# Substitutions in a minibinder against NADH dehydrogenase [ubiquinone] 1 alpha subcomplex subunit 2

Target sequence: MAAAAVVRGIGSNLSKHLREVRLHLCQRSAASQGTRDFIEQHYVTLKKANPEFPILIRECSGVQSTLWARYGFGKEHSVSLDNMNVDQVAKALESVVNAKP

Starting binder sequence: GLKIIVLIEPDVPESEIPEKQEFKNPAEFLAFILRYSPTMYKVLKKIVKEKMRFSVRRRRDEETGDPYLVVEIEEEQ

Predicted structure:
């Protein structure tokens, strides 16, 4: 499914189970290209639909691309985004949004 | 009005990160952002307008202890 459709399906539901999302990525690596593309294309759409939900961006040299999902009660999950394309990154986000803590 | 809060964790020592800063115009703001996050620069340059206020402040990540920037963009009244 195309990333835009995935993001549209998420809509305003980022906070359904999640407290926050963190995206770690490298500024330059090929492995982070899909994560960079996802942020460039869809960050604003997500923030407009979820204005109170924290989406944190950690852009550093030499880091792997990782999606961190924080739920309540100290539960966290991480998912590697390395070498994913923009559609795969969107699907990874959808997965953590829909996961039950 | 539009209010966007962006969190950026730059790869520099905390002493190089301002505790708080406001910007007069989009150009100064975007130049600042580019130094810390080229990806967010690309995002933000598409949405910033002269009628907006731009500010940043430093905070510390409770998990890692690492400093980060809270970037706030608001439309003026």
């Amino acid at each position: 499914m195309a990333a835009a459709a995935v993001v549209r399906g998420i809509g305003s539901n980022l906070s359904k189970h999640l407290r926050e999302v963190r995206l770690h990525l490298c500024q330059r690596s090929a492995a982070s290209q899909g994560t960079r593309d996802f942020i460039e294309q869809h960050y604003v759409t997500l923030k407009k639909a979820n204005p109170e939900f924290p989406i944190l961006i950690r852009e550093c040299s030499g880091v792997q691309s990782t999606l961190w999902a924080r739920y309540g009660f100290g539960k966290e999950h991480s998912v590697s985004l390395d070498n994913m394309n923009v559609d795969q990154v969107a699907k990874a986000l959808e997965s953590v949004v829909n996961a039950k803590p | 009005g539009l209010k966007i809060i962006v969190l950026i964790e730059p790869d520099v020592p905390e002493s190089e990160i301002p505790e708080k800063q406001e910007f007069k115009n989009p150009a100064e703001f975007l130049a600042f952002i580019l130094r810390y996050s080229p990806t967010m620069y690309k995002v933000l340059k598409k949405i910033v307008k002269e009628k907006m206020r731009f500010s940043v402040r430093r905070r510390r990540d409770e998990e890692t202890g690492d400093p980060y920037l809270v970037v706030e963009i608001e439309e003026e009244q």

Every structure and outcome here is a computed prediction, with no binding measured.

## Step 1: Val43 to Ile

Binder Val43, in helix 2, rests against target Ile39 and Tyr43. What does Val43 to Ile do to predicted affinity?

Result: It reduces it, so the starting design remains the incumbent, the best so far. Isoleucine trades target Tyr43 for Glu40, while binder Lys42 loses its salt bridge to that glutamate. The extra methyl group may crowd its neighbours.

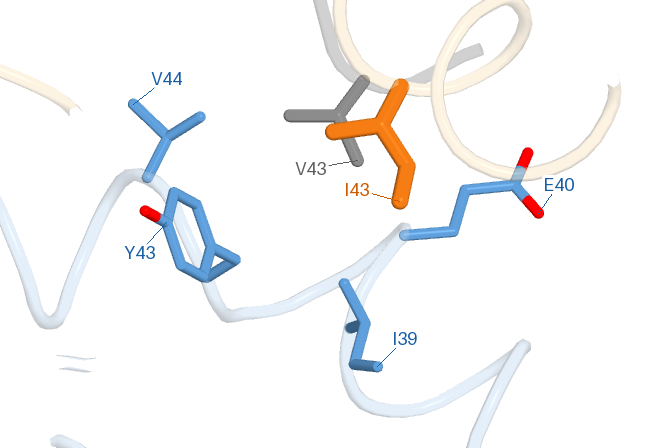
Val43 to Ile, with the old side chain gray, the new one orange, and target Ile39, Glu40, Tyr43 and Val44 blue. Here and below, any dashes link polar atoms that lie close in one sampled model; the description keeps to bonds found in a majority of the models.

## Step 2: Met40 to Arg

Binder Met40, in helix 2, nestles against target Tyr43 and Ile57. With arginine here, is predicted binding increased, decreased or unchanged?

Result: Greatly decreased, and the incumbent stays. No reliable bound arrangement emerges. A charged group is probably costly to bury against these hydrophobic residues.

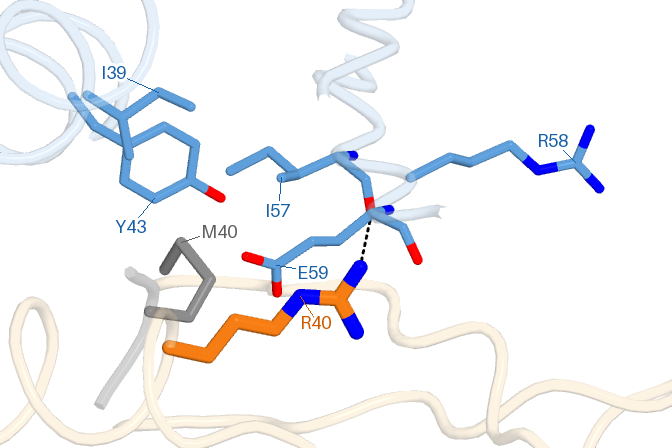
Met40 to Arg, with target Ile39, Tyr43 and Ile57.

## Step 3: Glu9 to Gln and Met40 to Arg

Binder Glu9, in strand 1, forms a salt bridge with target Arg58, while binder Met40 meets target Tyr43 and Ile57. How does this pair of substitutions affect affinity?

Result: Predicted affinity falls sharply, and neither is kept. Again the binder cannot be placed with confidence. Met40 to Arg does this alone, so the glutamine's effect is unknown.

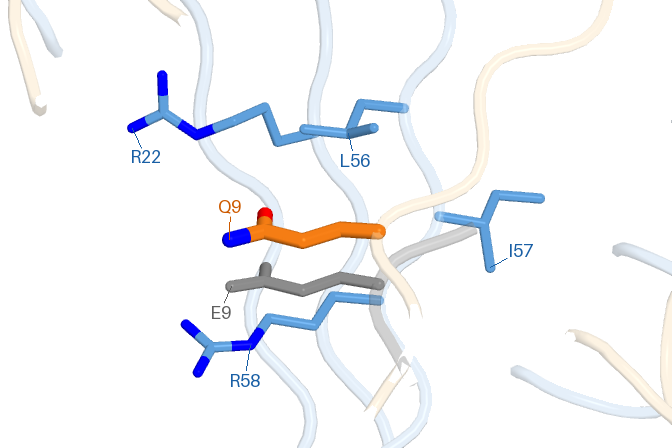
Glu9 to Gln, with target Leu56, Ile57 and Arg58.

## Step 4: Asp11 to Ile and Ser37 to Arg

Binder loop residues Asp11 and Ser37 hydrogen-bond to target Ser61 and Glu59, respectively. Are these substitutions likely to strengthen binding?

Result: No, they are predicted to weaken it greatly, and both are dropped. Isoleucine finds no lasting partner, while arginine lies against target Glu59 and bonds to its backbone. Losing the original hydrogen bonds may outweigh a new salt bridge from binder Asp66 to target Arg58.

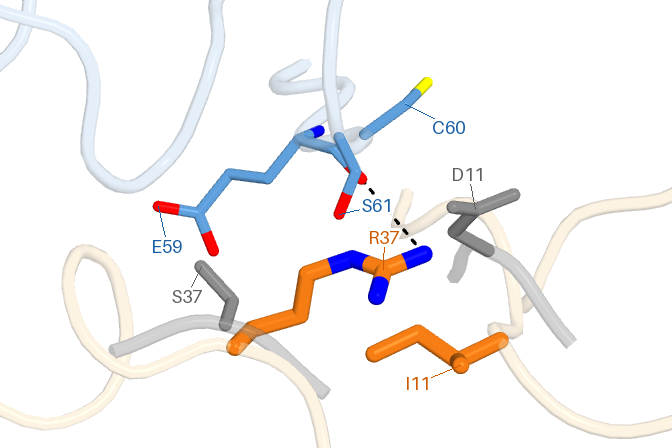
Ser37 to Arg and Asp11 to Ile, with target Glu59, Cys60 and Ser61.

## Step 5: Glu63 to Arg

Binder Glu63, in a loop, sits near another negative charge, target Glu76. How should the arginine variant rank against the incumbent?

Result: Above it in predicted binding, so it becomes the incumbent. Arginine forms a salt bridge with target Glu76 and leans on target Arg70. Turning repulsion into attraction probably outweighs the nearby positive charges of target Arg22 and Arg70. Elsewhere, binder Pro38 gains contact with target Gln27, and binder Glu9 loses its salt bridge.

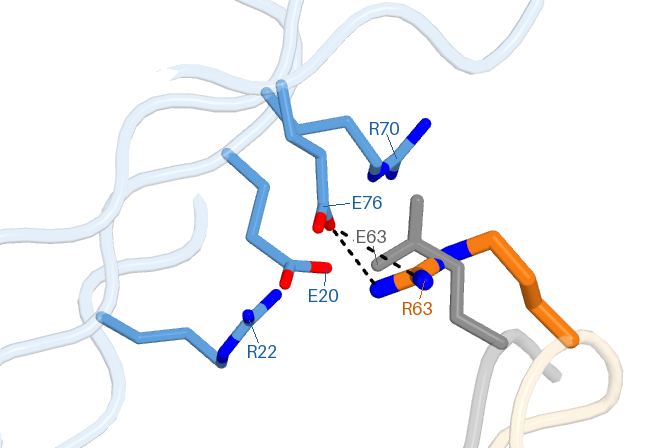
Glu63 to Arg, with the old binder laid onto the new pose beside target Glu20, Arg22, Arg70 and Glu76.

## Step 6: Pro38 to Arg and Lys42 to Arg

In binder helix 2, Pro38 touches target Gln27 and Glu59, and Lys42 pairs with target Glu40. What do arginines at both positions do to predicted affinity?

Result: They leave it about the same and are not kept. Binder Arg38 exchanges proline's packing for a backbone hydrogen bond to target Glu59, and binder Arg42 preserves the salt bridge. The trade may be roughly even.

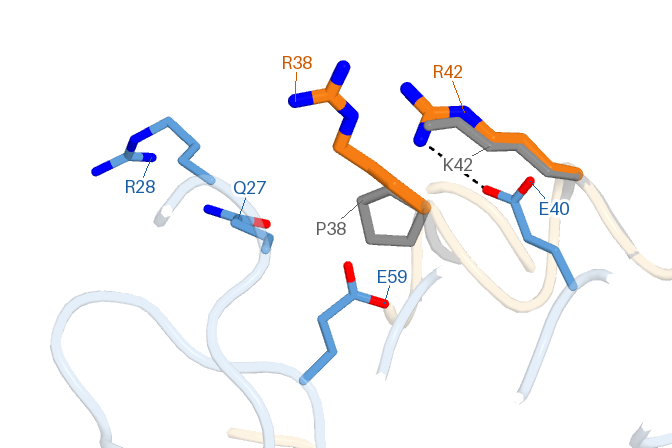
Pro38 to Arg and Lys42 to Arg, with target Gln27, Glu40 and Glu59.

## Step 7: Lys42 to Arg and Asp66 to Arg

Binder Lys42 pairs with target Glu40, while binder Asp66, in strand 4, has no consistent target contact. Do these substitutions increase, decrease or preserve predicted binding?

Result: They increase it, and both join the incumbent. Binder Arg42 keeps the salt bridge, binder Arg63 gains one with target Glu20, and binder Ser37 settles against target Glu59. Yet the new arginines approach like charges, target Arg36 and Arg58. The benefit may be indirect, and neither substitution can claim it alone.

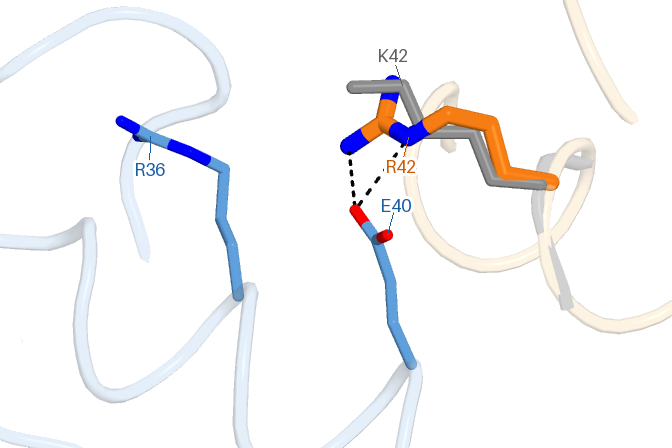
Lys42 to Arg, with target Arg36 and Glu40.

## Step 8: Ile8 to Gln and Tyr36 to Phe

Binder Ile8, in strand 1, grazes target Ile57, and binder Tyr36, in helix 1, grazes target Glu59. What effect do these substitutions have on affinity?

Result: Predicted affinity decreases, and the incumbent stands. Glutamine reaches target Arg58 and phenylalanine stays peripheral, but binder strand 1 loses contacts with target Tyr43, Lys47 and Pro54. The pair may unsettle that strand.

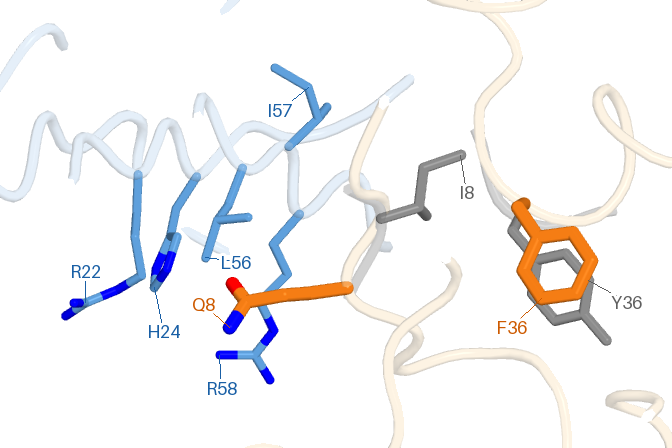
Ile8 to Gln and Tyr36 to Phe, with target Leu56, Ile57 and Arg58.

## Step 9: Ser37 to Asn

Binder Ser37 sits against target Glu59 and hydrogen-bonds to it. Is asparagine likely to strengthen binding?

Result: No, predicted binding is far weaker, so serine stays. Asparagine keeps the contact but loses the hydrogen bond, and binder Ile5 loses its backbone bond to target Lys47. The longer amide probably cannot reproduce the geometry of serine's hydroxyl.

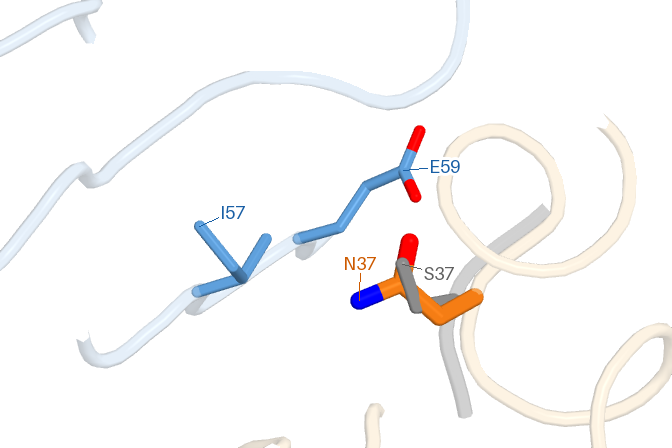
Ser37 to Asn, with target Ile57 and Glu59.

## Step 10: Glu9 to Asp and Met40 to Gln

Binder Glu9 shares a backbone hydrogen bond with target Ile57 and touches target Arg58. Binder Met40 meets target Tyr43 and Ile57. Where does this variant rank in predicted binding?

Result: Far below the incumbent, which stays. Aspartate only brushes target Glu59, glutamine keeps target Ile57 but loses Tyr43, and the contacts of binder strand 1 rearrange. A polar residue may again suit position 40 poorly, though the aspartate could also contribute.

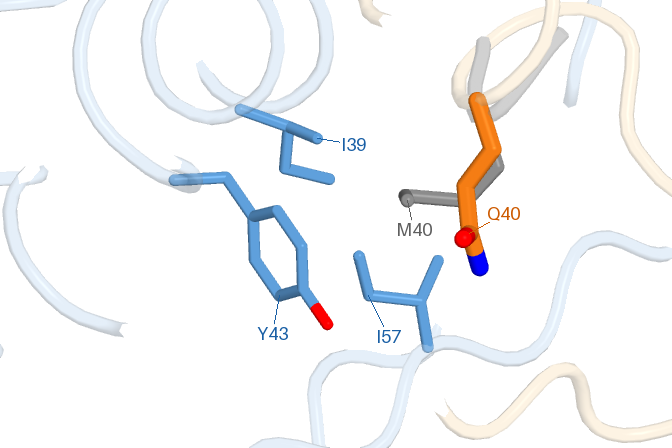
Met40 to Gln, with target Ile39, Tyr43 and Ile57.

## Step 11: Ile4 to Met and Glu76 to Leu

Neither binder Ile4, in strand 1, nor binder Glu76, in a loop, holds a steady contact with the target. What do these substitutions do to predicted affinity?

Result: They raise it, and both are carried forward. Methionine lies against target Lys47, perhaps using the lysine's hydrocarbon stem, while leucine finds no regular partner. That contact is a plausible cause, but neither substitution is tested alone.

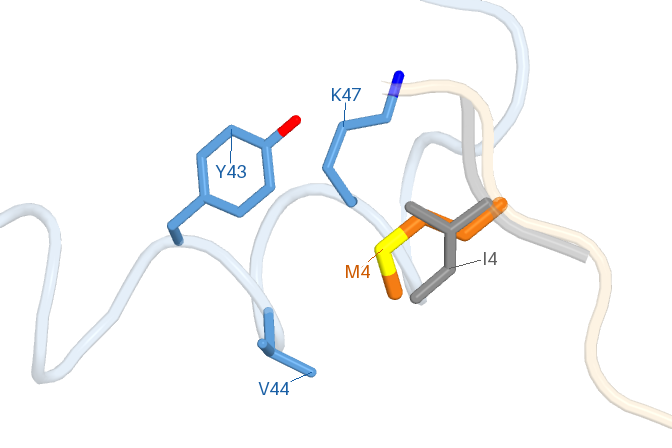
Ile4 to Met, with target Tyr43, Val44 and Lys47.

## Step 12: Ile8 to Leu

Binder Ile8 makes only glancing contact with target Ile57. With leucine, is predicted binding increased, decreased or unchanged?

Result: Essentially unchanged, so isoleucine stays. Leucine meets target Ile57 more fully, but swapping similar hydrophobic side chains apparently adds little.

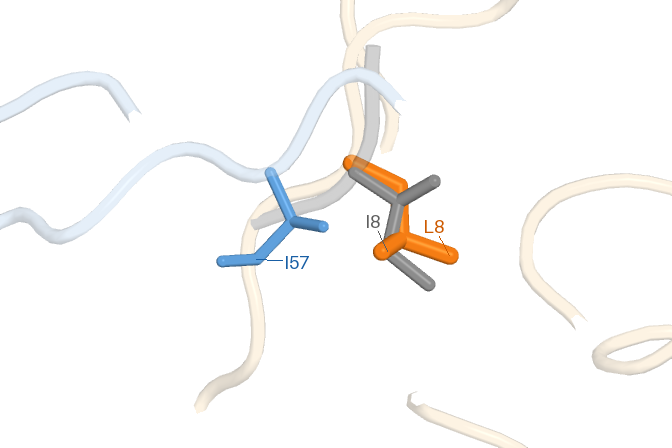
Ile8 to Leu, with target Ile57.

## Step 13: Ile5 to Arg and Leu7 to Glu

In strand 1, the backbone of binder Ile5 hydrogen-bonds to target Lys47. Binder Leu7 covers target Pro54 and Leu56 and pairs backbones with target Ile57. How do these substitutions affect affinity?

Result: Predicted affinity decreases, and neither is kept. The binder shifts: its Arg5 now meets target Leu56 and Ile57, while its Glu7 forms a salt bridge with target Arg58 and backbone bonds with target Ile57 and Glu59. These gains probably fail to repay the lost hydrophobic packing.

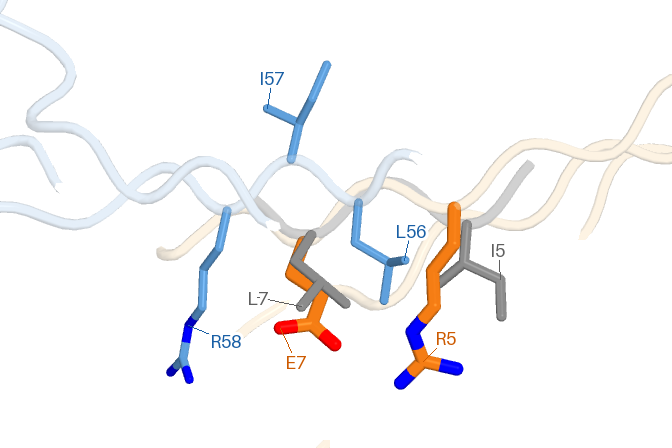
Leu7 to Glu and Ile5 to Arg, with the old binder laid onto the new pose beside target Leu56, Ile57 and Arg58.

## Step 14: Leu2 to Phe

Binder Leu2, in a loop, just reaches target Lys48. Is phenylalanine likely to strengthen binding?

Result: No, it is predicted to be about neutral, and the incumbent stays. The ring rests on target Lys48, but a contact so near the binder's end may be too mobile to matter.

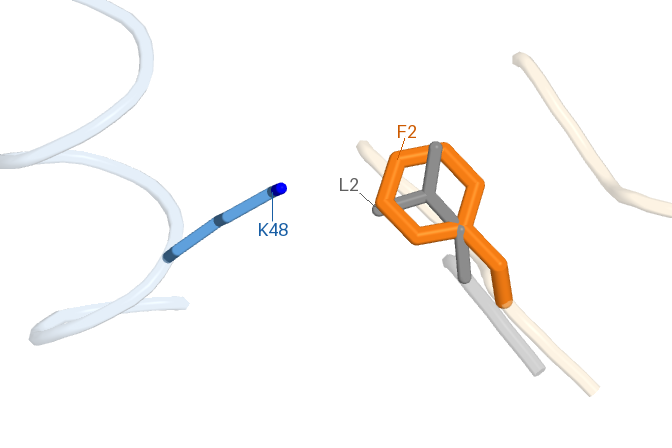
Leu2 to Phe, with target Lys48.

## Step 15: Val43 to Met

In the incumbent, binder Val43 touches target Ile39 and Glu40. How should the methionine variant rank?

Result: Below the incumbent in predicted binding, so valine stays. Methionine additionally reaches target Tyr43 and Val44, but binder Ile5 loses its bond to target Lys47. As with isoleucine, added bulk may disturb the fit elsewhere.

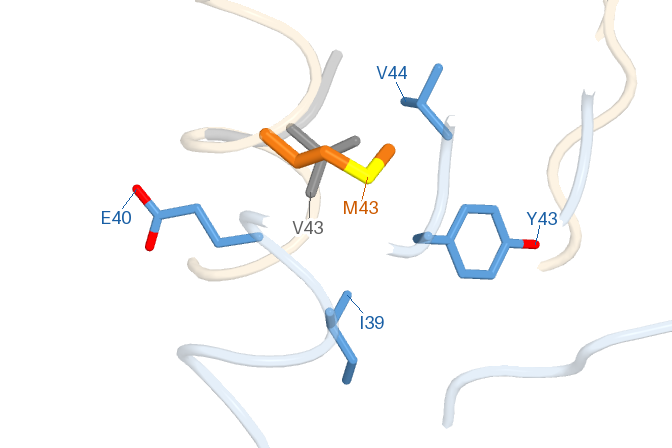
Val43 to Met, with target Ile39, Glu40, Tyr43 and Val44.

## Step 16: Met4 to Leu and Tyr36 to Arg

Binder Met4 lies against target Lys47, and binder Tyr36 skims target Glu59. What do these substitutions do to predicted affinity?

Result: They leave it much the same and are not adopted. Leucine preserves the lysine contact, while arginine has no stable target partner. Binder Tyr68 gains packing with target Leu56 and binder Asp11 loses a salt bridge with target Arg58, among other changes that may cancel out.

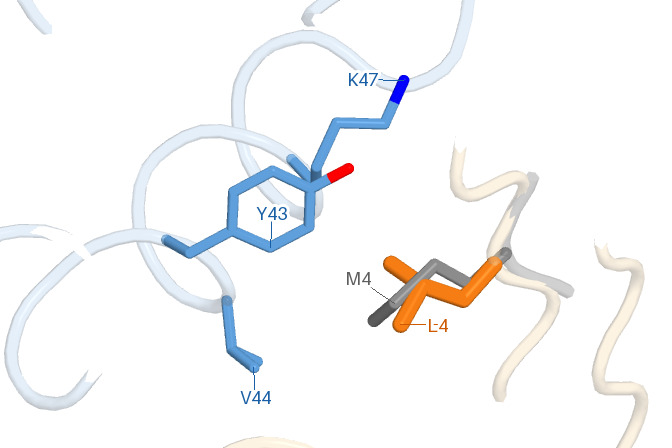
Met4 to Leu, with target Tyr43, Val44 and Lys47.

## Step 17: Leu7 to Ile and Asp11 to Met

Binder Leu7 covers target Pro54 and Leu56, while binder Asp11 pairs with target Arg58 and touches target Cys60. With these substitutions, is predicted binding increased, decreased or unchanged?

Result: About unchanged, and the incumbent stays. Isoleucine retains leucine's contacts, including the backbone bond to target Ile57. Methionine lies against target Arg58 and Cys60, which may offset the lost salt bridge.

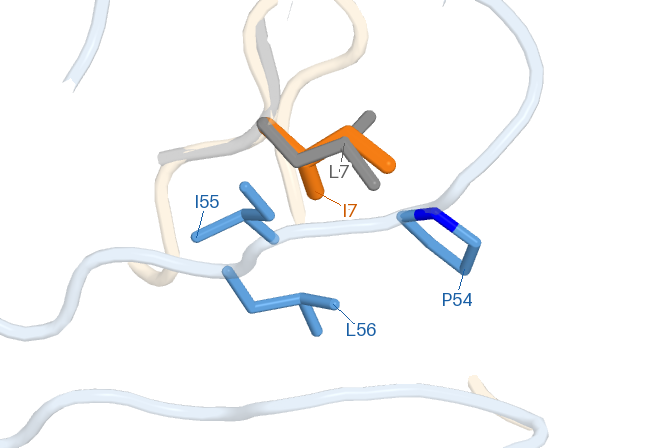
Leu7 to Ile, with target Pro54, Ile55 and Leu56.

## The design with Ile4 to Met, Lys42 to Arg, Glu63 to Arg, Asp66 to Arg and Glu76 to Leu

The step 11 variant ranks best overall, with a confidently modelled interface and predicted binding far better than the start.

Final sequence: GLKMIVLIEPDVPESEIPEKQEFKNPAEFLAFILRYSPTMYRVLKKIVKEKMRFSVRRRRDERTGRPYLVVEIEELQ

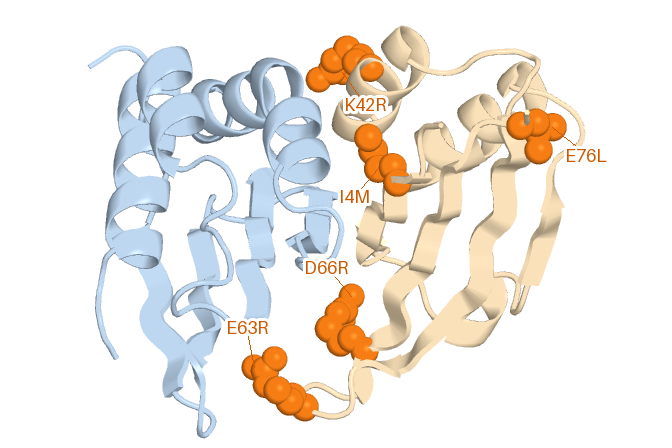
The final complex, with the target pale blue, the binder pale orange and side chains that differ from the start as orange spheres.

## What this target wants from a binder

The predictions favor a binder strand whose backbone pairs with target Ile57 through positions 7 and 9. Leucine or isoleucine at binder position 7 covers target Pro54 and Leu56, and methionine or leucine at position 4 meets target Lys47.

Around binder helix 2, they favor small hydroxyl side chains, Ser37 and Thr39, bonding to target Glu59. Binder Met40 supplies hydrophobic contact with target Tyr43 and Ile57, and a compact valine suits position 43. Positive charge fits at binder position 42, facing target Glu40, and at position 63, facing target Glu76 and Glu20.

The predictions disfavor arginine, and possibly other polar residues, at binder position 40, longer side chains at 37, extra bulk at 43, and charges placed together at 5 and 7. An added contact is not enough to improve predicted binding, especially when existing ones are lost.